Side-chain swaps in a minibinder for a response regulatory domain

The target is a response regulatory domain-containing protein from the Microgenomates group.

Target sequence: MKSILLVEDDLDIQTIYSQKLELEGYKVLLASDAHQGLSILKSDHQDLILLDIMLPGKINGFEFLEYIKKDEKLKNIPIIVLTNLDTEKESALRLGARDYLIKANTNLNEIVAKVKKYI

Starting binder sequence: RRRRLSEDDRAFAEALLRRFAADGIEYSPEEAARLQEYLAEKYALPALYQSYKEASRDPELKRRFLERIRRELEEVRRQ

This is the structural model for those sequences.
Amino acid sequence: MKSILLVEDDLDIQTIYSQKLELEGYKVLLASDAHQGLSILKSDHQDLILLDIMLPGKINGFEFLEYIKKDEKLKNIPIIVLTNLDTEKESALRLGARDYLIKANTNLNEIVAKVKKYI
Amino acid sequence: RRRRLSEDDRAFAEALLRRFAADGIEYSPEEAARLQEYLAEKYALPALYQSYKEASRDPELKRRFLERIRRELEEVRRQ
């Protein structure tokens, strides 16, 4: 069973996305900020990361992305950015994100299709 | 035109209505179901959800958003 880390601070979106992905046969782990996401990655294997760049706390989503892509054990995990920030696609792709989706414009089946593309 | 909610639309509609209720919009369970269907027919619910969040960053924008929702609820009641 493939495991997905969802880094998202909106608890309703966490529930909506995780329930859909779980129905599709994925295990979903939830992090509300970058520190929680990094903690999970230290202890649990993840096959894909869904990342909202707009995160609270001291580590922003771009720093999280950079950290993952510099770590030899983590850099090959596909990262899909899923956010409402619509101005940073090129920056995220340069940092190694595999894809960039706008939450307001993306239905749940499209999220599942993108996940299936990479795992 | 169909009034049935998909599972995906229901998830967003339920999250929206919980937030509307927390913001003081009052409705019965029957009215909630009808409002969910009405909003799903009128809007793309992922977009409506994000519009609610954006409006919520400013108290005046949030108030105007909720007044629009109250008017939508009155339309539902008239049907």
């Amino acid at each position: 069973m493939k495991s997905i880390l969802l880094v998202e601070d909106d608890l309703d979106i966490q529930t909506i996305y995780s329930q859909k992905l779980e129905l599709e046969g994925y295990k979903v782990l939830l992090a509300s900020d970058a520190h929680q996401g990094l903690s999970i990655l230290k202890s649990d294997h993840q096959d894909l990361i869904l990342l909202d760049i707009m995160l609270p706390g001291k580590i922003n989503g771009f720093e999280f992305l950079e950290y993952i892509k510099k770590d030899e054990k983590l850099k090959n995990i596909p990262i899909i950015v899923l956010t409402n920030l619509d101005t940073e696609k090129e920056s995220a792709l340069r940092l190694g994100a595999r894809d960039y989706l706008i939450k307001a414009n993306t239905n749940l089946n499209e999220i599942v299709a993108k996940v299936k593309k990479y795992i | 035109r169909r009034r049935r909610l998909s599972e995906d639309d229901r998830a967003f509609a339920e999250a929206l209505l919980r937030r509307f209720a927390a913001d003081g919009i009052e409705y019965s369970p029957e009215e909630a179901a009808r409002l969910q269907e009405y909003l799903a027919e009128k809007y793309a619910l992922p977009a409506l959800y994000q519009s609610y969040k954006e409006a919520s960053r400013d108290p005046e924008l949030k108030r105007r958003f909720l007044e629009r929702i109250r008017r939508e609820l009155e339309e539902v009641r008239r049907q």

All structures and binding effects described here are computed, and none has been measured.

1. The binder swap P46K is predicted to be severely damaging relative to the starting design, which serves as the reference until a candidate improves on it. P46, in helix 3, only grazes target K103, A104 and T106, yet with lysine there the binder cannot be placed reliably. A positive charge near target K103 may be unwelcome, or the rigid proline may help shape this part of the helix.

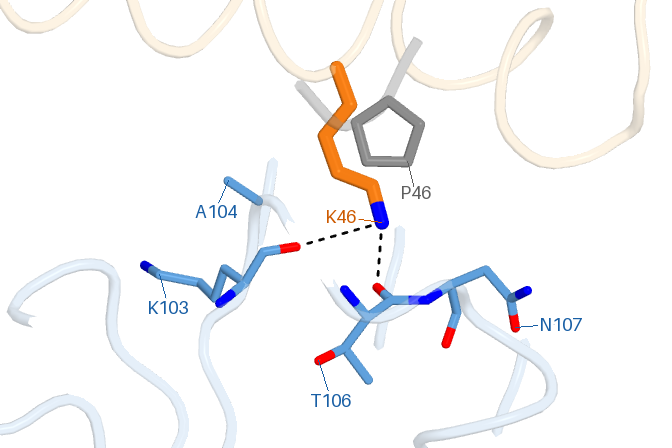
P46K near target K103, A104, T106 and N107, with the old side chain gray, the new one orange and target residues blue. Each close-up shows one of several predicted models, with close polar atoms joined by dashes; a bond that most other predictions lack is treated as absent in the text.

2. The candidate with F12Y, Q50M and R64E is a better predicted binder and becomes the reference. In helix 1, Y12 rests against target I16 and L108 just as F12 does. In helix 3, M50 gives up the glutamine's hydrogen bond to target N84 but still touches N84 and A104, and also reaches target I13 and K103. Position 64, in helix 4, is off the interface. A flexible, nonpolar methionine plausibly suits the isoleucine and the hydrocarbon stem of the lysine, though no swap can be credited alone.

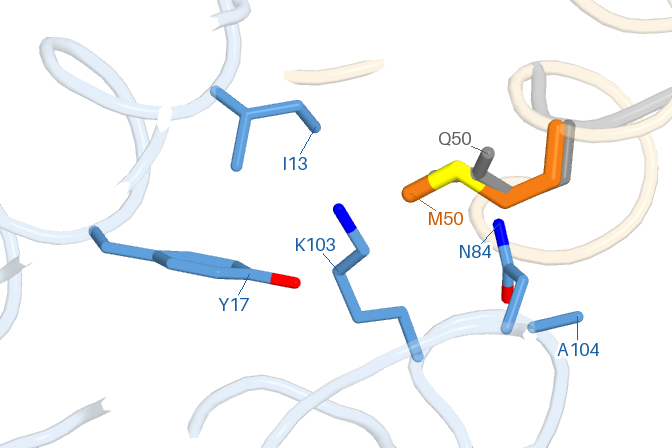
Q50M with target I13, Y17, N84, K103 and A104.

3. A44P is computed to be favorable and is carried forward. Neither residue at this loop position makes lasting contact with the target, so contacts do not explain the gain. Proline restricts the backbone and may steady the loop leading into helix 3.

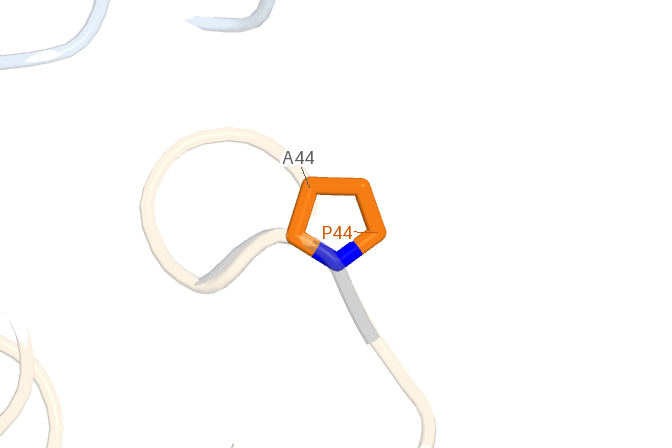
A44P, with no target residue near enough to draw.

4. D8Y is strongly disfavored by the calculation. D8, in helix 1, lies against target K20 and L108 and forms a salt bridge with K20. Tyrosine keeps the L108 contact and adds target N107, but loses K20 altogether. The charge pair appears to be worth more than the extra surface a ring offers.

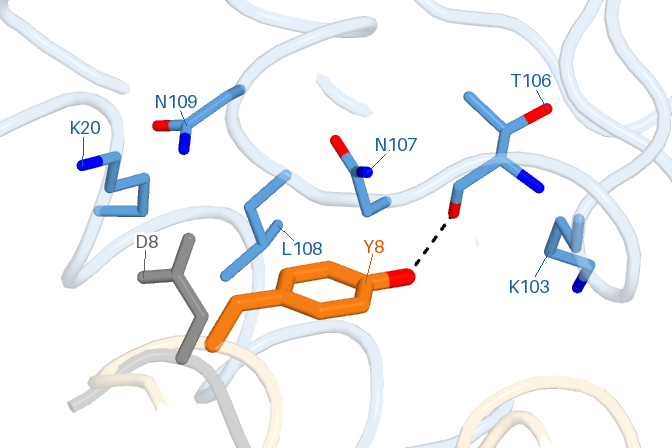
D8Y beside target K20, K103, T106, N107, L108 and N109.

5. Together, D8V, P46Y and M50E are expected to hurt greatly. No dependable binding arrangement emerges. Valine cannot reproduce the salt bridge from D8 to target K20, tyrosine puts a large ring where P46 meets target A104, and glutamate brings charge to the spot where M50 touches target I13. Any of these could be responsible.

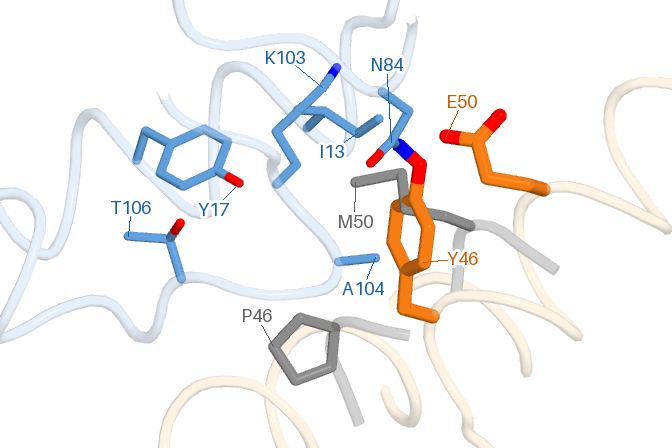
M50E and P46Y among target I13, Y17, N84, K103, A104 and T106.

6. R18N, R19K and A47K give a much poorer predicted binder. In the reference, R18 of helix 1 forms a salt bridge with target D12, while R19 bridges to both target D10 and D12. N18 no longer engages the target, and K19 keeps only D12. In helix 3, K47 makes fuller contact with target A104 than alanine does. The lost charge pairs are a likely cause, since arginine's broad guanidinium group can span neighboring carboxylates more readily than lysine's amine, but K47 may contribute too.

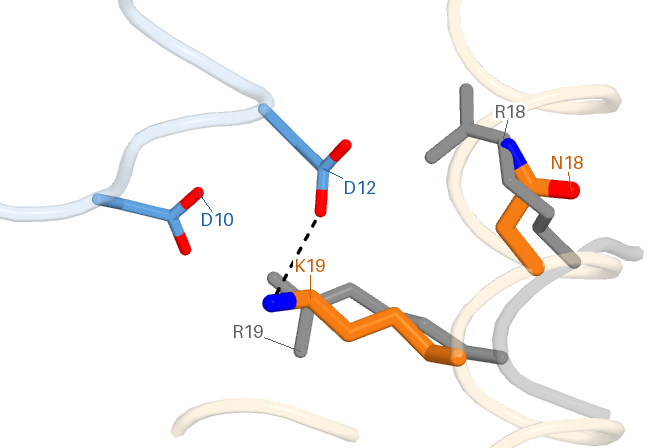
R19K and R18N with target D10 and D12.

7. The pair A22R and E72D is predicted to be advantageous, and this candidate is the new reference. Position 22 in helix 1 and position 72 in helix 4 stay clear of the target before and after. R22 adds positive charge to the helix that faces target D10 and D12, so a longer-range attraction is conceivable, but no direct contact accounts for the result.

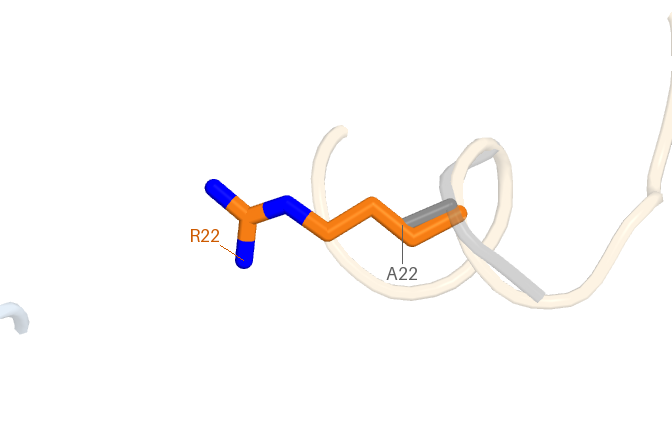
A22R, with no target residue within drawing range.

8. Combining Y12F with Y49E is computed to be highly unfavorable. The calculation finds no convincing placement for the binder. In the reference, Y12 contacts target I16 and L108, while Y49 of helix 3 lies against target D10 and I13 and hydrogen-bonds to D10. Phenylalanine at 12 already makes the same contacts in the starting design, so suspicion falls on Y49E, which removes a ring from I13 and sets one carboxylate beside another.

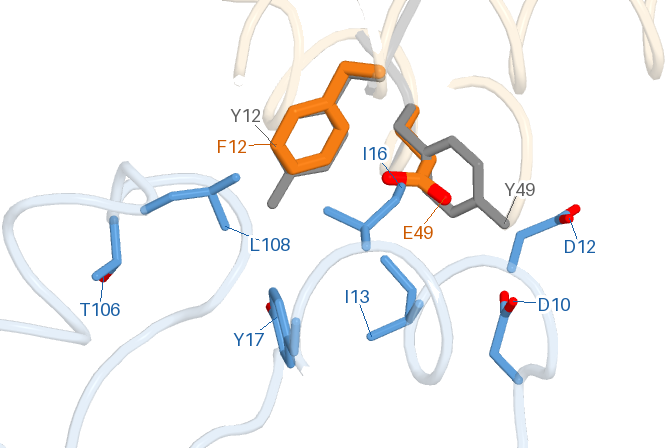
Y12F and Y49E, with the variant laid onto the reference pose, near target D10, D12, I13, I16, Y17, T106 and L108.

9. The calculation disfavors the candidate carrying Q36M, L45M and S51D. Position 36 in helix 2 and positions 45 and 51 in helix 3 have no persistent target partner in either design. The interface offers no explanation, though aspartate is a poor helix former and could unsettle helix 3.

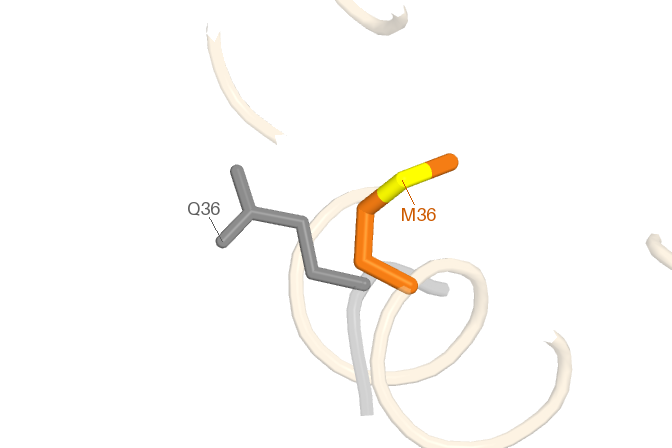
Q36M, with no target residue close enough to show.

10. E26R, Y38H and E54A are jointly predicted to be very damaging. These positions, in a loop, helix 2 and helix 3 respectively, remain outside the interface. Binder K53 gains a salt bridge to target E8, which evidently does not compensate. Removing two acidic residues and adding a basic one may upset the binder's own charge balance, but the contacts leave the loss unexplained.

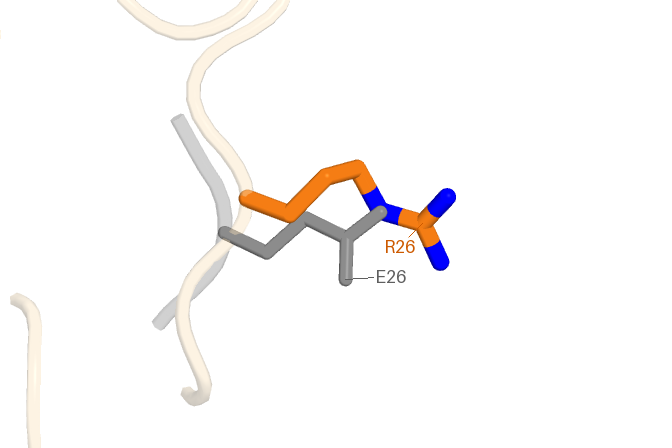
E26R, with no target residue near enough to appear.

11. With E26R, Y27F and E54A, the candidate is again a far poorer predicted binder. None of the three, including loop position 27, holds a contact with the target. This candidate and the previous one share E26R and E54A, which points toward one or both of those swaps without separating them.

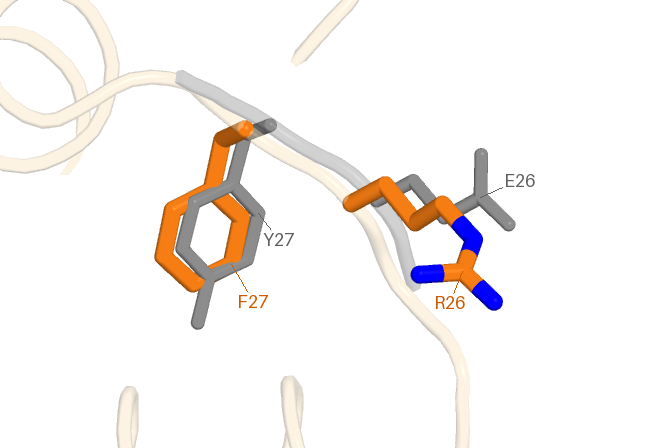
E26R and Y27F, with no target residue in drawing range.

12. R19F is expected to hurt substantially. Phenylalanine touches target D12 but cannot replace the arginine's salt bridges to target D10 and D12. Other contacts shift as well: binder A11 loses target I16, A15 loses target D12, and Y49 no longer leans on target D10. New hydrogen bonds from D8 to target N109, and a contact from Y49 to target I16, do not make up the difference. This single swap suggests that R19 both pairs with the acidic patch and keeps the binder aligned.

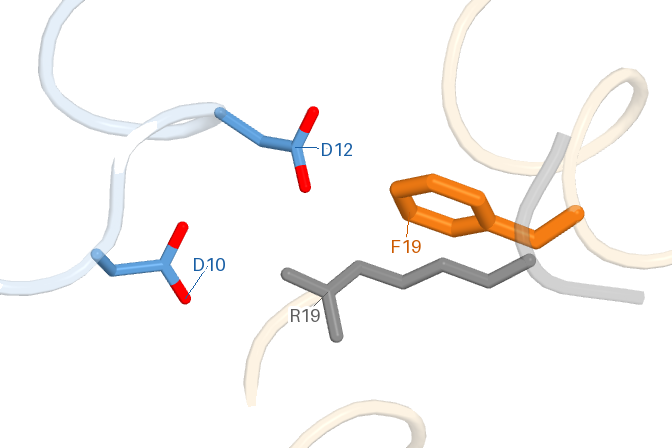
R19F next to target D10 and D12.

13. The set L35F, E54A and L61A is computed to be unfavorable. The positions lie in helices 2, 3 and 4, and none engages the target before or after. Enlarging one leucine and trimming another could disturb the binder's internal packing. E54A is also common to three losing candidates, although it is never tested alone.

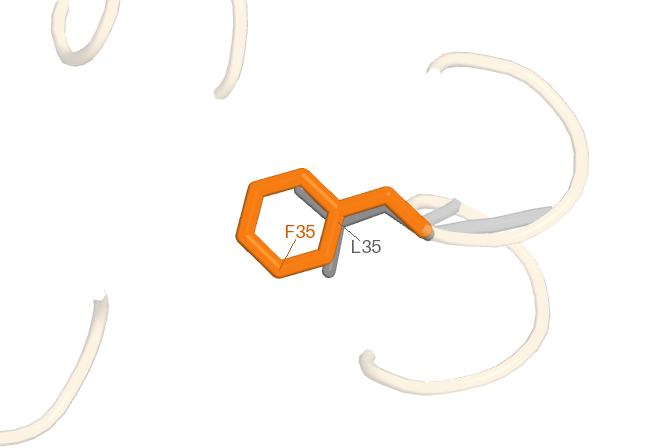
L35F, with no target residue close enough to draw.

14. R18F with K53Y is heavily disfavored by the calculation. R18 loses its salt bridge to target D12, and K53 of helix 3 loses its contact and salt bridge with target D10. Neither aromatic replacement finds a stable partner, and the binder adopts a different pose. The swap at 53 also removes a positive charge from the vicinity of target K103, but any such relief appears small next to the loss of two charge pairs.

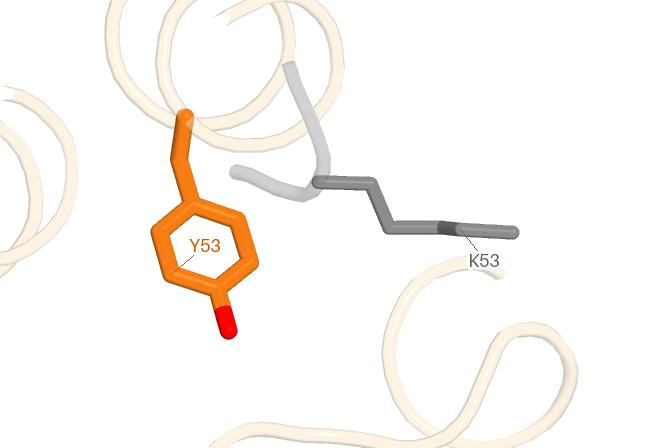
K53Y, with the old binder laid onto the new pose and no target residue near enough to draw.

15. D8N, A11E and A15M make a much poorer predicted binder. The position of the binder on the target becomes uncertain. Asparagine is close to aspartate in size but lacks the charge that pairs with target K20. A11 and A15 of helix 1 sit against target I16 and D12 respectively, where longer side chains may not fit, and glutamate is a poor match for an isoleucine. The three effects cannot be told apart.

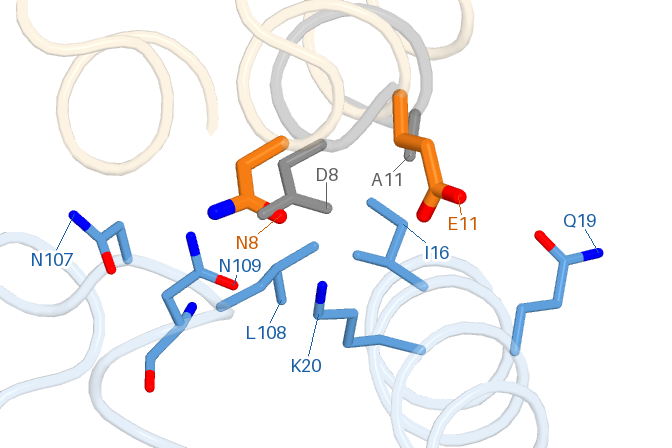
D8N and A11E near target I16, Q19, K20, N107, L108 and N109.

16. R4Y and A47G together are predicted to be severely damaging. The modelled complex has no trustworthy arrangement. R4 is in a loop away from the interface, whereas A47 in the current reference forms a backbone-to-backbone hydrogen bond with target A104. Glycine could make that bond too, but its flexibility may loosen the stretch of helix 3 that presents it. A role for R4Y cannot be excluded.

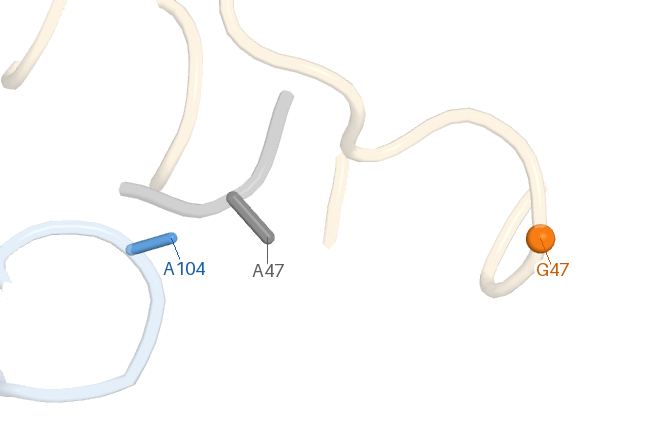
A47G beside target A104, with the variant laid onto the reference pose.

The best design overall is candidate 7, which carries F12Y, A22R, A44P, Q50M, R64E and E72D. It is a far better predicted binder than the starting design, and its interface is modelled with confidence.

Final binder sequence: RRRRLSEDDRAYAEALLRRFARDGIEYSPEEAARLQEYLAEKYPLPALYMSYKEASRDPELKREFLERIRRDLEEVRRQ

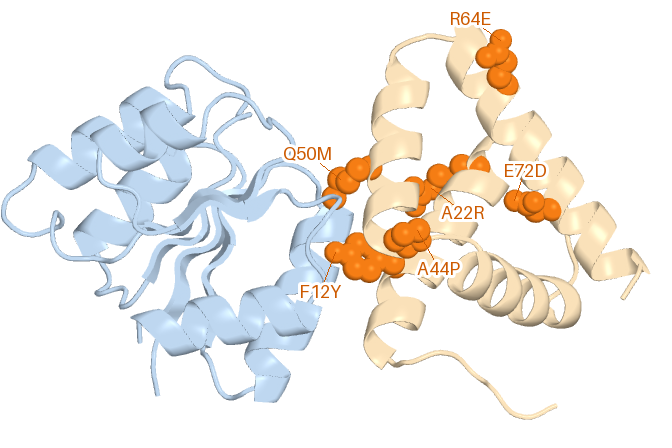
The whole final complex, with the target pale blue, the binder pale orange and the side chains that differ from the start as orange spheres.

The predictions favor a binder that uses helices 1 and 3 to cover a nonpolar patch and match the charges around it. On the charged side, they favor arginines at binder positions 18 and 19 and lysine at 53 facing target D10 and D12, and aspartate at 8 facing target K20. Single swaps support D8 and R19 most directly.

Over the nonpolar patch, the favored design places an aromatic ring at binder position 12 against target I16 and L108, with small alanines at 11 and 15. Tyrosine at 49 covers target I13 while hydrogen-bonding to target D10, and methionine at 50 stretches from target I13 to N84, K103 and A104. Prolines at 44 and 46 and alanine at 47 may hold the backbone in shape near target A104.

The predictions argue against trading the salt-bridging residues for aromatic or neutral ones, and against lysine at 46. With less certainty, because these swaps come in groups, they also disfavor acidic side chains at 11, 49 or 50, bulk at 15 and glycine at 47. Positions away from the interface need care too, since swaps there move the predicted binding in both directions.